Scientist: The target is a DUF4176 domain-containing protein from Latilactobacillus fuchuensis: MEQVAFLPLGSIIILRGTVKKLSIAQRGVQLPSEDDGAPRYFDYGAILYPEGLVEDQLVYFNHEQILKVIFEGYRDEDDALIVGELNRILKTLDEDGAPDPFASLREE

The starting nanobody, numbered sequentially along its chain, is: EVQLVESGGGLVQAGGSLRLSCVASGITFGLFKMAWYRQPPGNERDWVATIVGGSTSYADSVKGRFTVSRDNAKNTLYLQMNSLEPEDTATYYCWDYLSDIWGQGTLVTVSS

Predicted structure:
């Protein structure tokens, strides 16, 4: 399983084929399918920079779609732990029959 | 490379309906904000409708008659046009906010 070099929250990037700057607001996102199909997974959810969140809608994309990193956000030990967990979860997404790949992040 | 292709235009009588489609190809990210514009013959391009997430907005001249929607699984934007009037005659264009790309347009002609 290939690991993702997740950028920190608050990183500012430009996507291939786009002209707008984005700021990373979420990492490891599953979106419901409109046709009752399998959920759609994205590495990132982002908001417009500098506009912010527009109509409660994020832009969703995967790491390989990033053309340029303009600013790398804040990293610390808490970020490193989350990145480790995100990559562990991604390994289970490739396994057939994985029922809830983000369950460990929601345990209380 | 993102490309937008409109279709569904044609000749229709006043009071009729048409459904326009805009298929986005080369999309490498989830859809965000898209809009319909129209250019009446000999006039400037006018905004018609916008969709962002689940939110829609419309120009006053088309409210209640036109509905914008999309199918994210098919990367397709729709414009349902009802109660068409001769003043709706125009080339209709699809636009994507993130790429700032326009389609080539589809012609709608509404006859009396």
């Amino acid at each position: 399983m290939e690991q993702v070099a997740f950028l920190p929250l608050g990183s500012i990037i430009i996507l291939r084929g786009t002209v707008k700057k984005l700021s990373i607001a979420q990492r490891g996102v599953q979106l419901p399918s409109e046709d009752d199909g399998a959920p759609r997974y994205f590495d990132y959810g982002a908001i417009l920079y500098p506009e912010g969140l527009v109509e409660d809608q994020l832009v969703y994309f995967n790491h390989e779609q990033i053309l340029k990193v303009i600013f790398e956000g804040y990293r610390d030990e808490d970020d490193a732990l989350i990145v480790g967990e995100l990559n562990r979860i991604l390994k289970t997404l490739d396994e057939d029959g994985a029922p809830d790949p983000f369950a460990s992040l929601r345990e209380e | 490379e993102v490309q937008l292709v409109e279709s569904g235009g044609g000749l229709v009588q006043a009071g009729g309906s048409l459904r326009l489609s805009c298929v986005a190809s080369g999309i490498t990210f989830g859809l965000f904000k898209m809009a319909w514009y129209r250019q009446p013959p000999g006039n400037e391009r006018d905004w018609v409708a916008t969709i962002v997430g689940g939110s829609t907005s419309y120009a006053d001249s088309v409210k209640g008659r036109f509905t914008v929607s999309r199918d994210n699984a098919k990367n397709t934007l729709y414009l349902q046009m009802n109660s068409l009037e001769p003043e709706d005659t125009a080339t209709y264009y699809c636009w994507d906010y993130l790429s700032d790309i326009w389609g080539q347009g589809t012609l709608v002609t509404v006859s009396s």

Colleague: Every structure and outcome here is a computed prediction, untested by experiment.

Scientist: The binder's Phe29, in CDR1, rests against the target's Leu15 and Thr18. Does F29V give the target a stronger predicted partner?

Colleague: No, an equivalent one. Val29 meets target Val59 instead, and binder Val2 reaches target Gly17, perhaps offsetting lost contacts from binder Thr28 and Gly30. The starting design remains the parent sequence.

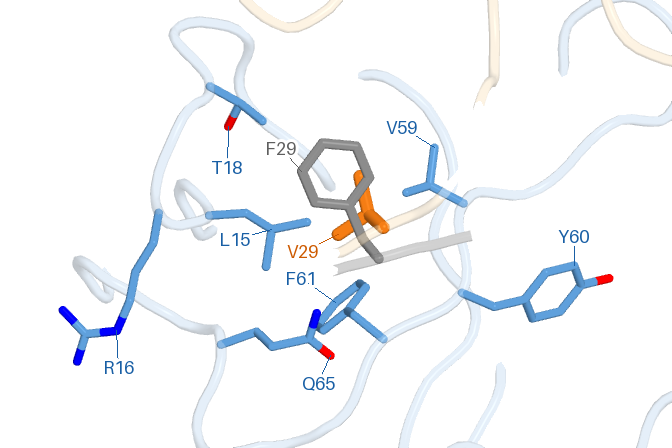
F29V near target Leu15, Thr18 and Val59, with the old side chain gray, the new one orange and target residues blue. Here and below, any dashes link polar atoms that lie close in one sampled model; the description keeps to bonds found in a majority of the models.

Scientist: Val52 in CDR2 touches target Glu55. In CDR3, Tyr97 lies against target Lys20 and Leu48, while Leu98 contacts target Thr18, Lys20 and Val59 and pairs backbones with Val19. Would V52I/Y97R/L98P beat the parent sequence?

Colleague: Probably not; it is predicted to fall far short, with no reliable placement. Arginine could repel target Lys20 and proline could disrupt the backbone pairing, but neither is tested alone.

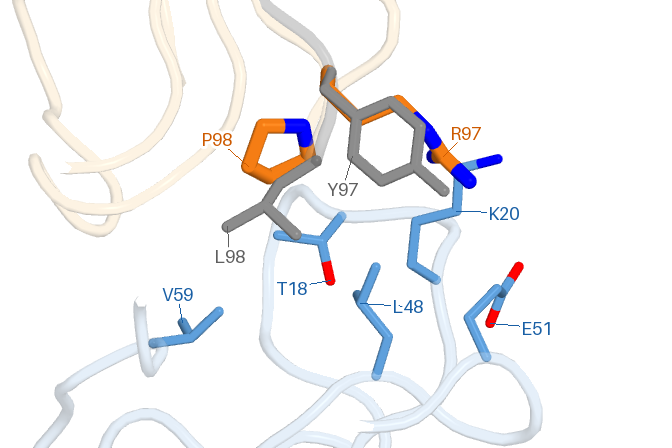
L98P and Y97R laid onto the earlier pose, near target Thr18, Lys20, Leu48 and Val59.

Scientist: V52I/Y97N/S99T alters the same contacts at 52 and 97, plus CDR3's Ser99, which grazes target Gly17, Thr18 and Val19. I claim it binds better. Agree?

Colleague: Disagree; predicted binding is far worse, without a convincing pose. Asparagine may cover target Leu48 poorly, though the other mutations could contribute.

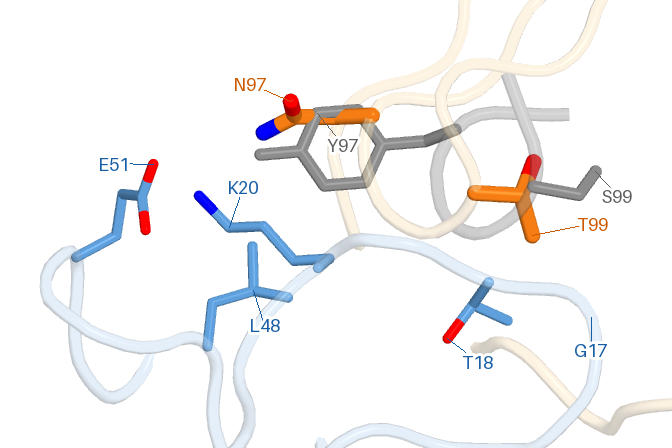
Y97N and S99T near target Gly17, Thr18, Lys20 and Leu48.

Scientist: CDR1's Thr28 touches target Gln65 and hydrogen-bonds to it through its backbone. Is T28Y/F29Y/Y97F, which also swaps the rings facing target Leu15 and Leu48, neutral?

Colleague: No, it is predicted to be beneficial, and becomes the parent sequence. Tyr28 still touches target Gln65, without the hydrogen bond, while Tyr29 and Phe97 keep their predecessors' partners. These contacts don't explain the gain or single out one mutation.

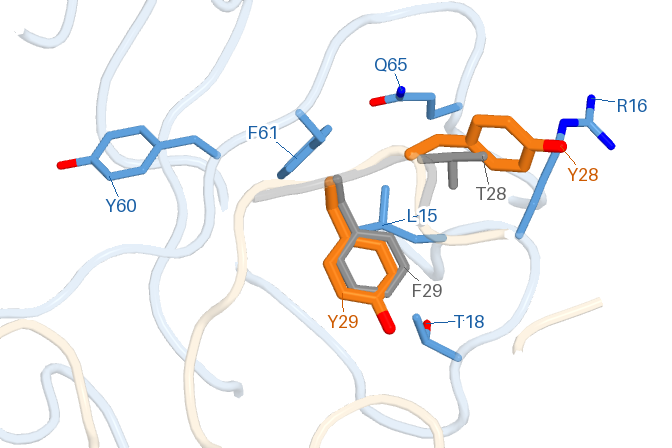
F29Y and T28Y near target Leu15, Thr18 and Gln65.

Scientist: Ser55 in the binder's CDR2 hydrogen-bonds to target Glu55. What happens with S55D?

Colleague: Predicted binding gets weaker. Aspartate replaces that bond with a negative charge beside another, so repulsion is the likely cause. The pose also shifts: binder Tyr28 takes over target Leu15 and Thr18 from Tyr29, and Gly30 loses a backbone bond.

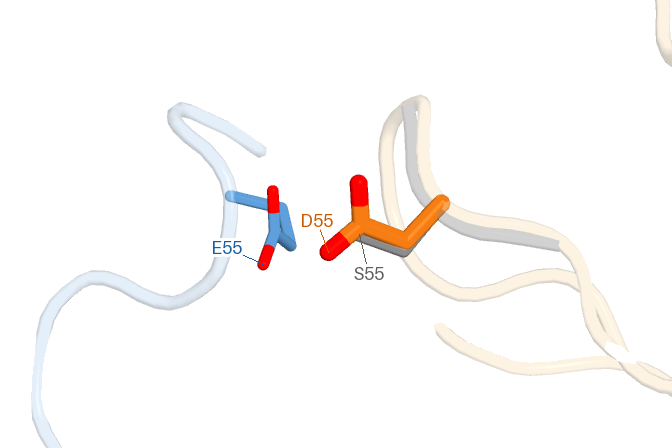
S55D beside target Glu55, with the old binder laid onto the new pose.

Scientist: Gly30 in CDR1 pairs backbones with target Tyr60, Gly53 in CDR2 skims target Gln57, and Phe97 covers target Lys20 and Leu48. How would you classify G30I/G53R/F97L?

Colleague: Affinity-reducing, in the model. Ile30 trades the backbone bond for contact with target Phe42, Arg53 hydrogen-bonds to target Gln57, and Leu98 gains a backbone bond to target Lys20. But Leu97 hardly reaches the ring's former partners, a loss that may outweigh those additions.

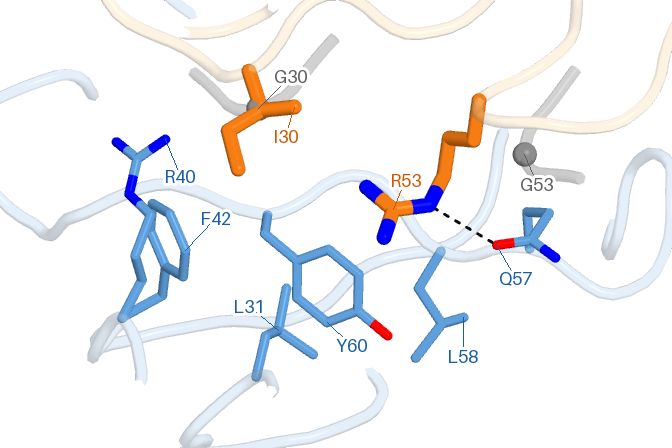
G53R and G30I near target Phe42, Gln57 and Tyr60.

Scientist: Tyr29 sits against target Leu15 and Thr18, and Val52 against target Glu55. Does Y29S/V52S/F97Y, which also restores the original ring at 97, make a stronger partner?

Colleague: No, a far weaker one is predicted, with no settled pose. The starting design accommodates Tyr97, so I suspect the two serines, which give up nonpolar surface.

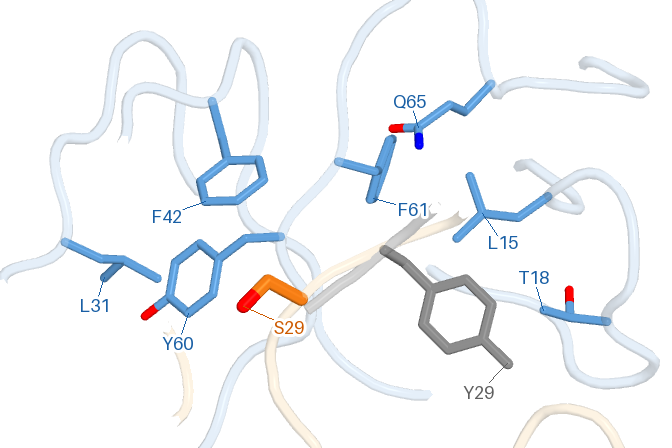
Y29S near target Leu15 and Thr18.

Scientist: Y29M/G54R/S99R replaces that same Tyr29, the lightly touching Ser99, and CDR2's Gly54, which has no lasting target contact. Would it beat the parent sequence?

Colleague: Probably not; it is expected to fall far short, and no dependable complex emerges. Two long, charged side chains may be hard to fit where small residues sat, but the cause is unresolved.

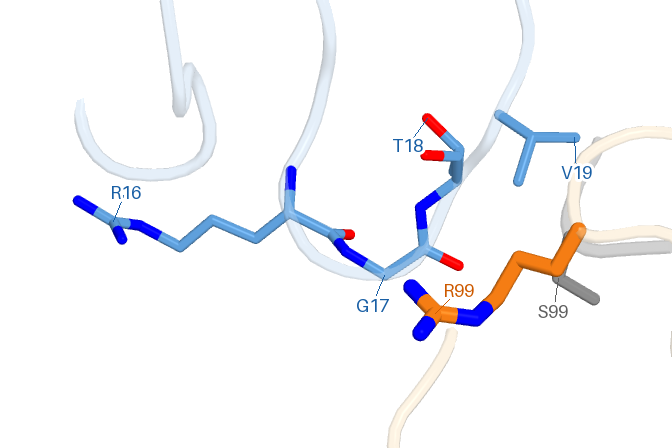
S99R laid onto the earlier pose, near target Arg16, Gly17, Thr18 and Val19.

Scientist: CDR1's Phe32 nestles against target Leu48, Gln57 and Val59. F32L/S55T/F97Q changes it, the serine bonded to target Glu55, and the ring beside target Lys20. I claim it binds better.

Colleague: I disagree; it is predicted to bind far worse, with its placement uncertain. Both rings around target Leu48 disappear, plausibly leaving that hydrophobic patch poorly covered.

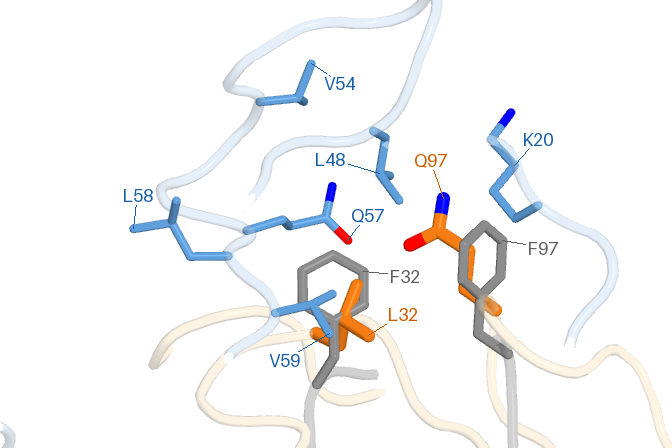
F32L and F97Q near target Lys20, Leu48, Gln57 and Val59.

Scientist: Tyr28 touches target Gln65, CDR1's Lys33 has no regular partner, and Ser99 only brushes the target. Is Y28T/K33Q/S99T neutral?

Colleague: No, it is predicted to be detrimental. Thr28 hydrogen-bonds to target Gln65, Thr99 meets target Thr18, and Gln33 stays unengaged. Losing the ring at 28 may matter, but the contacts leave the decline unexplained.

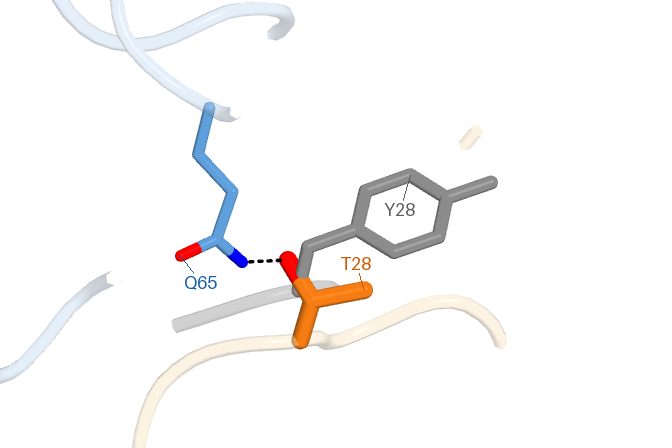
Y28T beside target Gln65.

Scientist: Gly53 just skims target Gln57. What happens with G53Q alone?

Colleague: Predicted binding gets much weaker. Gln53 hydrogen-bonds to target Gln57, but binder Ser55 loses its bond to target Glu55. This turn may need glycine's small size or backbone freedom, which would fit the Arg53 variant too.

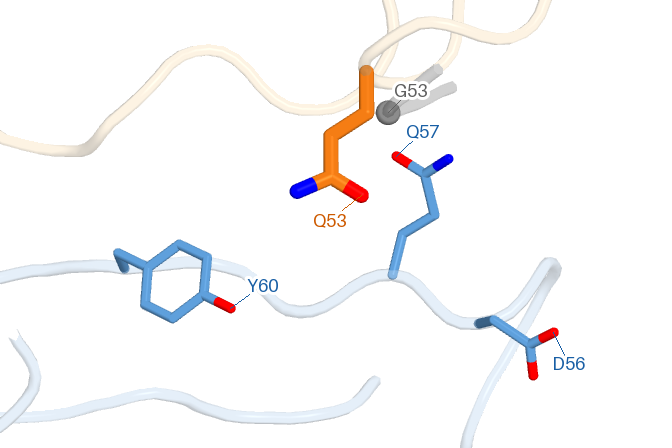
G53Q near target Asp56, Gln57 and Tyr60.

Scientist: Phe32, Phe97 and Leu98 together cover target Lys20, Leu48 and Val59. How would you classify F32G/F97Q/L98T?

Colleague: Strongly affinity-reducing, by prediction, with no trustworthy pose. Stripping these hydrophobic side chains probably dismantles the center of the interface, though their individual shares are unknown.

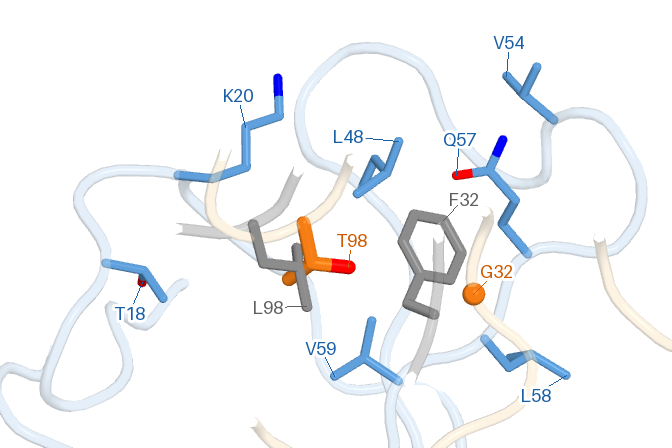
L98T and F32G near target Thr18, Lys20, Leu48 and Val59.

Scientist: Y29L/G54L/L98Y replaces the uninvolved Gly54 and two residues touching target Thr18. Does it make a stronger partner?

Colleague: No, the model gives a far weaker one and cannot place it with confidence. Tyrosine may be too bulky at 98, or CDR2 may need Gly54; this variant can't separate those possibilities.

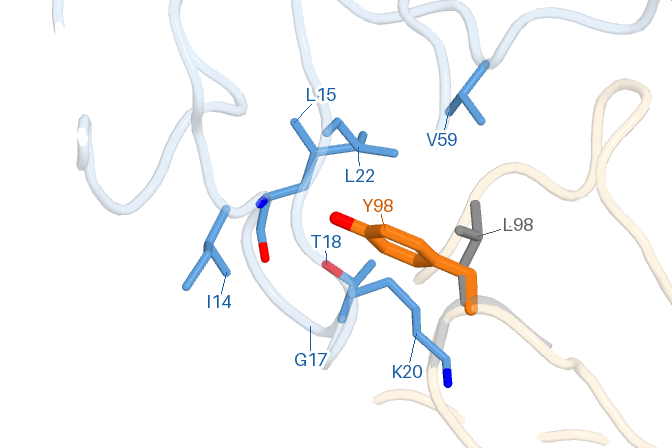
L98Y laid onto the earlier pose, near target Thr18, Lys20 and Val59.

Scientist: Gly30 makes that backbone hydrogen bond with target Tyr60. Would G30P beat the parent sequence?

Colleague: Most likely, yes, by a large predicted margin, and it becomes the parent sequence. The bond goes, but Pro30 lies against target Phe42 and Tyr60. Binder Tyr28 takes over target Leu15 from Tyr29 and hydrogen-bonds to the backbone of target Arg16. Proline's nonpolar ring suits aromatic neighbors, and its rigidity may hold CDR1 in a favorable shape.

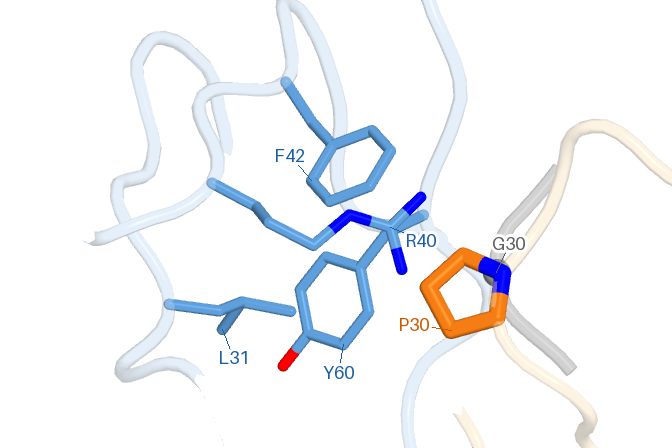
G30P near target Phe42 and Tyr60.

Scientist: Leu98 still contacts target Thr18, Lys20 and Val59, and pairs backbones with Val19. I claim L98V binds better.

Colleague: I disagree; predicted binding is far worse, and no credible pose remains. Valine is also hydrophobic, but shorter and branched nearer the backbone, so leucine's exact shape seems to matter.

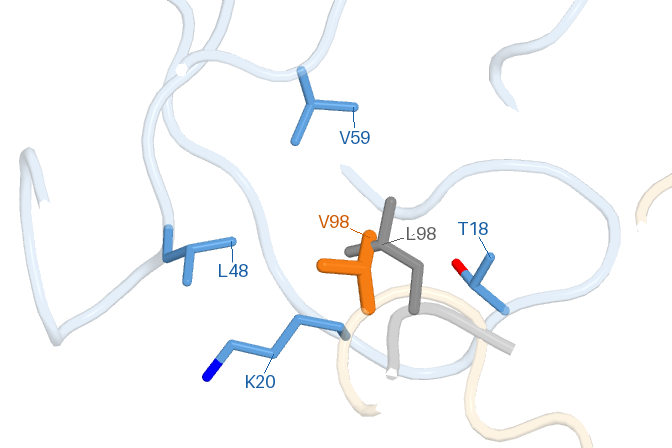
L98V near target Thr18, Lys20, Leu48 and Val59.

Scientist: Val52 leans on target Glu55. Is V52N neutral?

Colleague: No, it is predicted to be detrimental, so Val52 stays. Asn52 still touches target Glu55, and binder Phe32 gains target Leu58. The contacts don't explain the loss, though burying a polar amide without a new hydrogen bond could be costly.

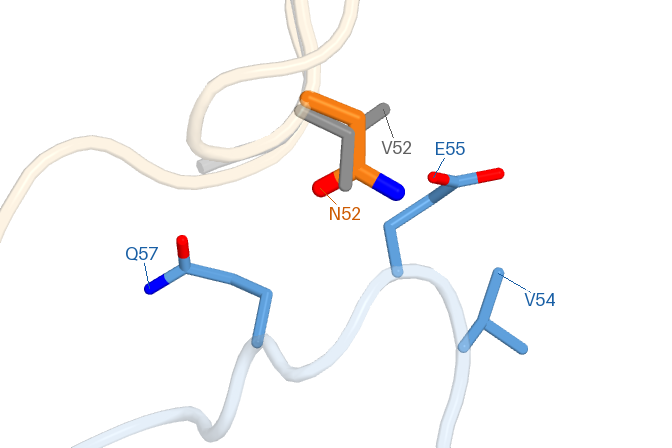
V52N near target Val54, Glu55 and Gln57.

Scientist: Which design comes out best overall?

Colleague: T28Y/F29Y/G30P/Y97F, predicted to bind far better than the starting design: EVQLVESGGGLVQAGGSLRLSCVASGIYYPLFKMAWYRQPPGNERDWVATIVGGSTSYADSVKGRFTVSRDNAKNTLYLQMNSLEPEDTATYYCWDFLSDIWGQGTLVTVSS

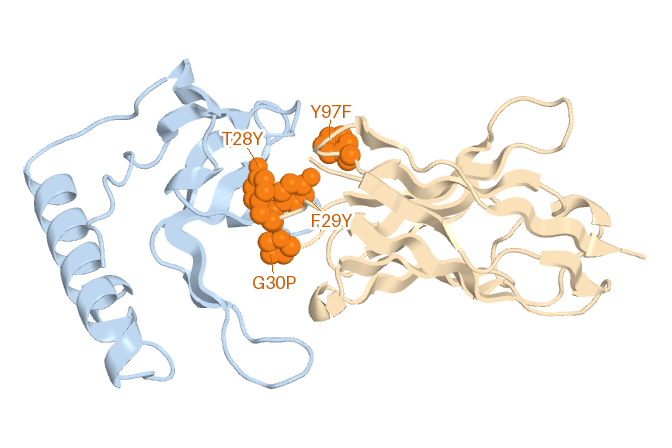
The final complex, with the target pale blue, the binder pale orange and side chains that differ from the start as orange spheres.

Scientist: So what does this target want from a binder?

Colleague: The predictions favor a close-fitting hydrophobic center: Phe32 and an aromatic at 97 around target Leu48, with Leu98 against target Val59 and paired to the Val19 backbone. The case for those rings comes from combined mutations, whereas leucine's advantage over valine is isolated.

In CDR1, they favor proline at 30 against target Phe42 and Tyr60, the clearest single gain. Tyr28 reaches target Leu15, Arg16 and Gln65, and Tyr29 covers Thr18, although valine at 29 matches phenylalanine in the starting design. In CDR2, they favor Val52 and a small, neutral hydrogen-bond donor at 55 facing target Glu55, with glycine at 53.

They disfavor negative charge beside target Glu55, long side chains at 53, and shrinking the hydrophobic center. A new hydrogen bond alone is no guarantee of better predicted binding.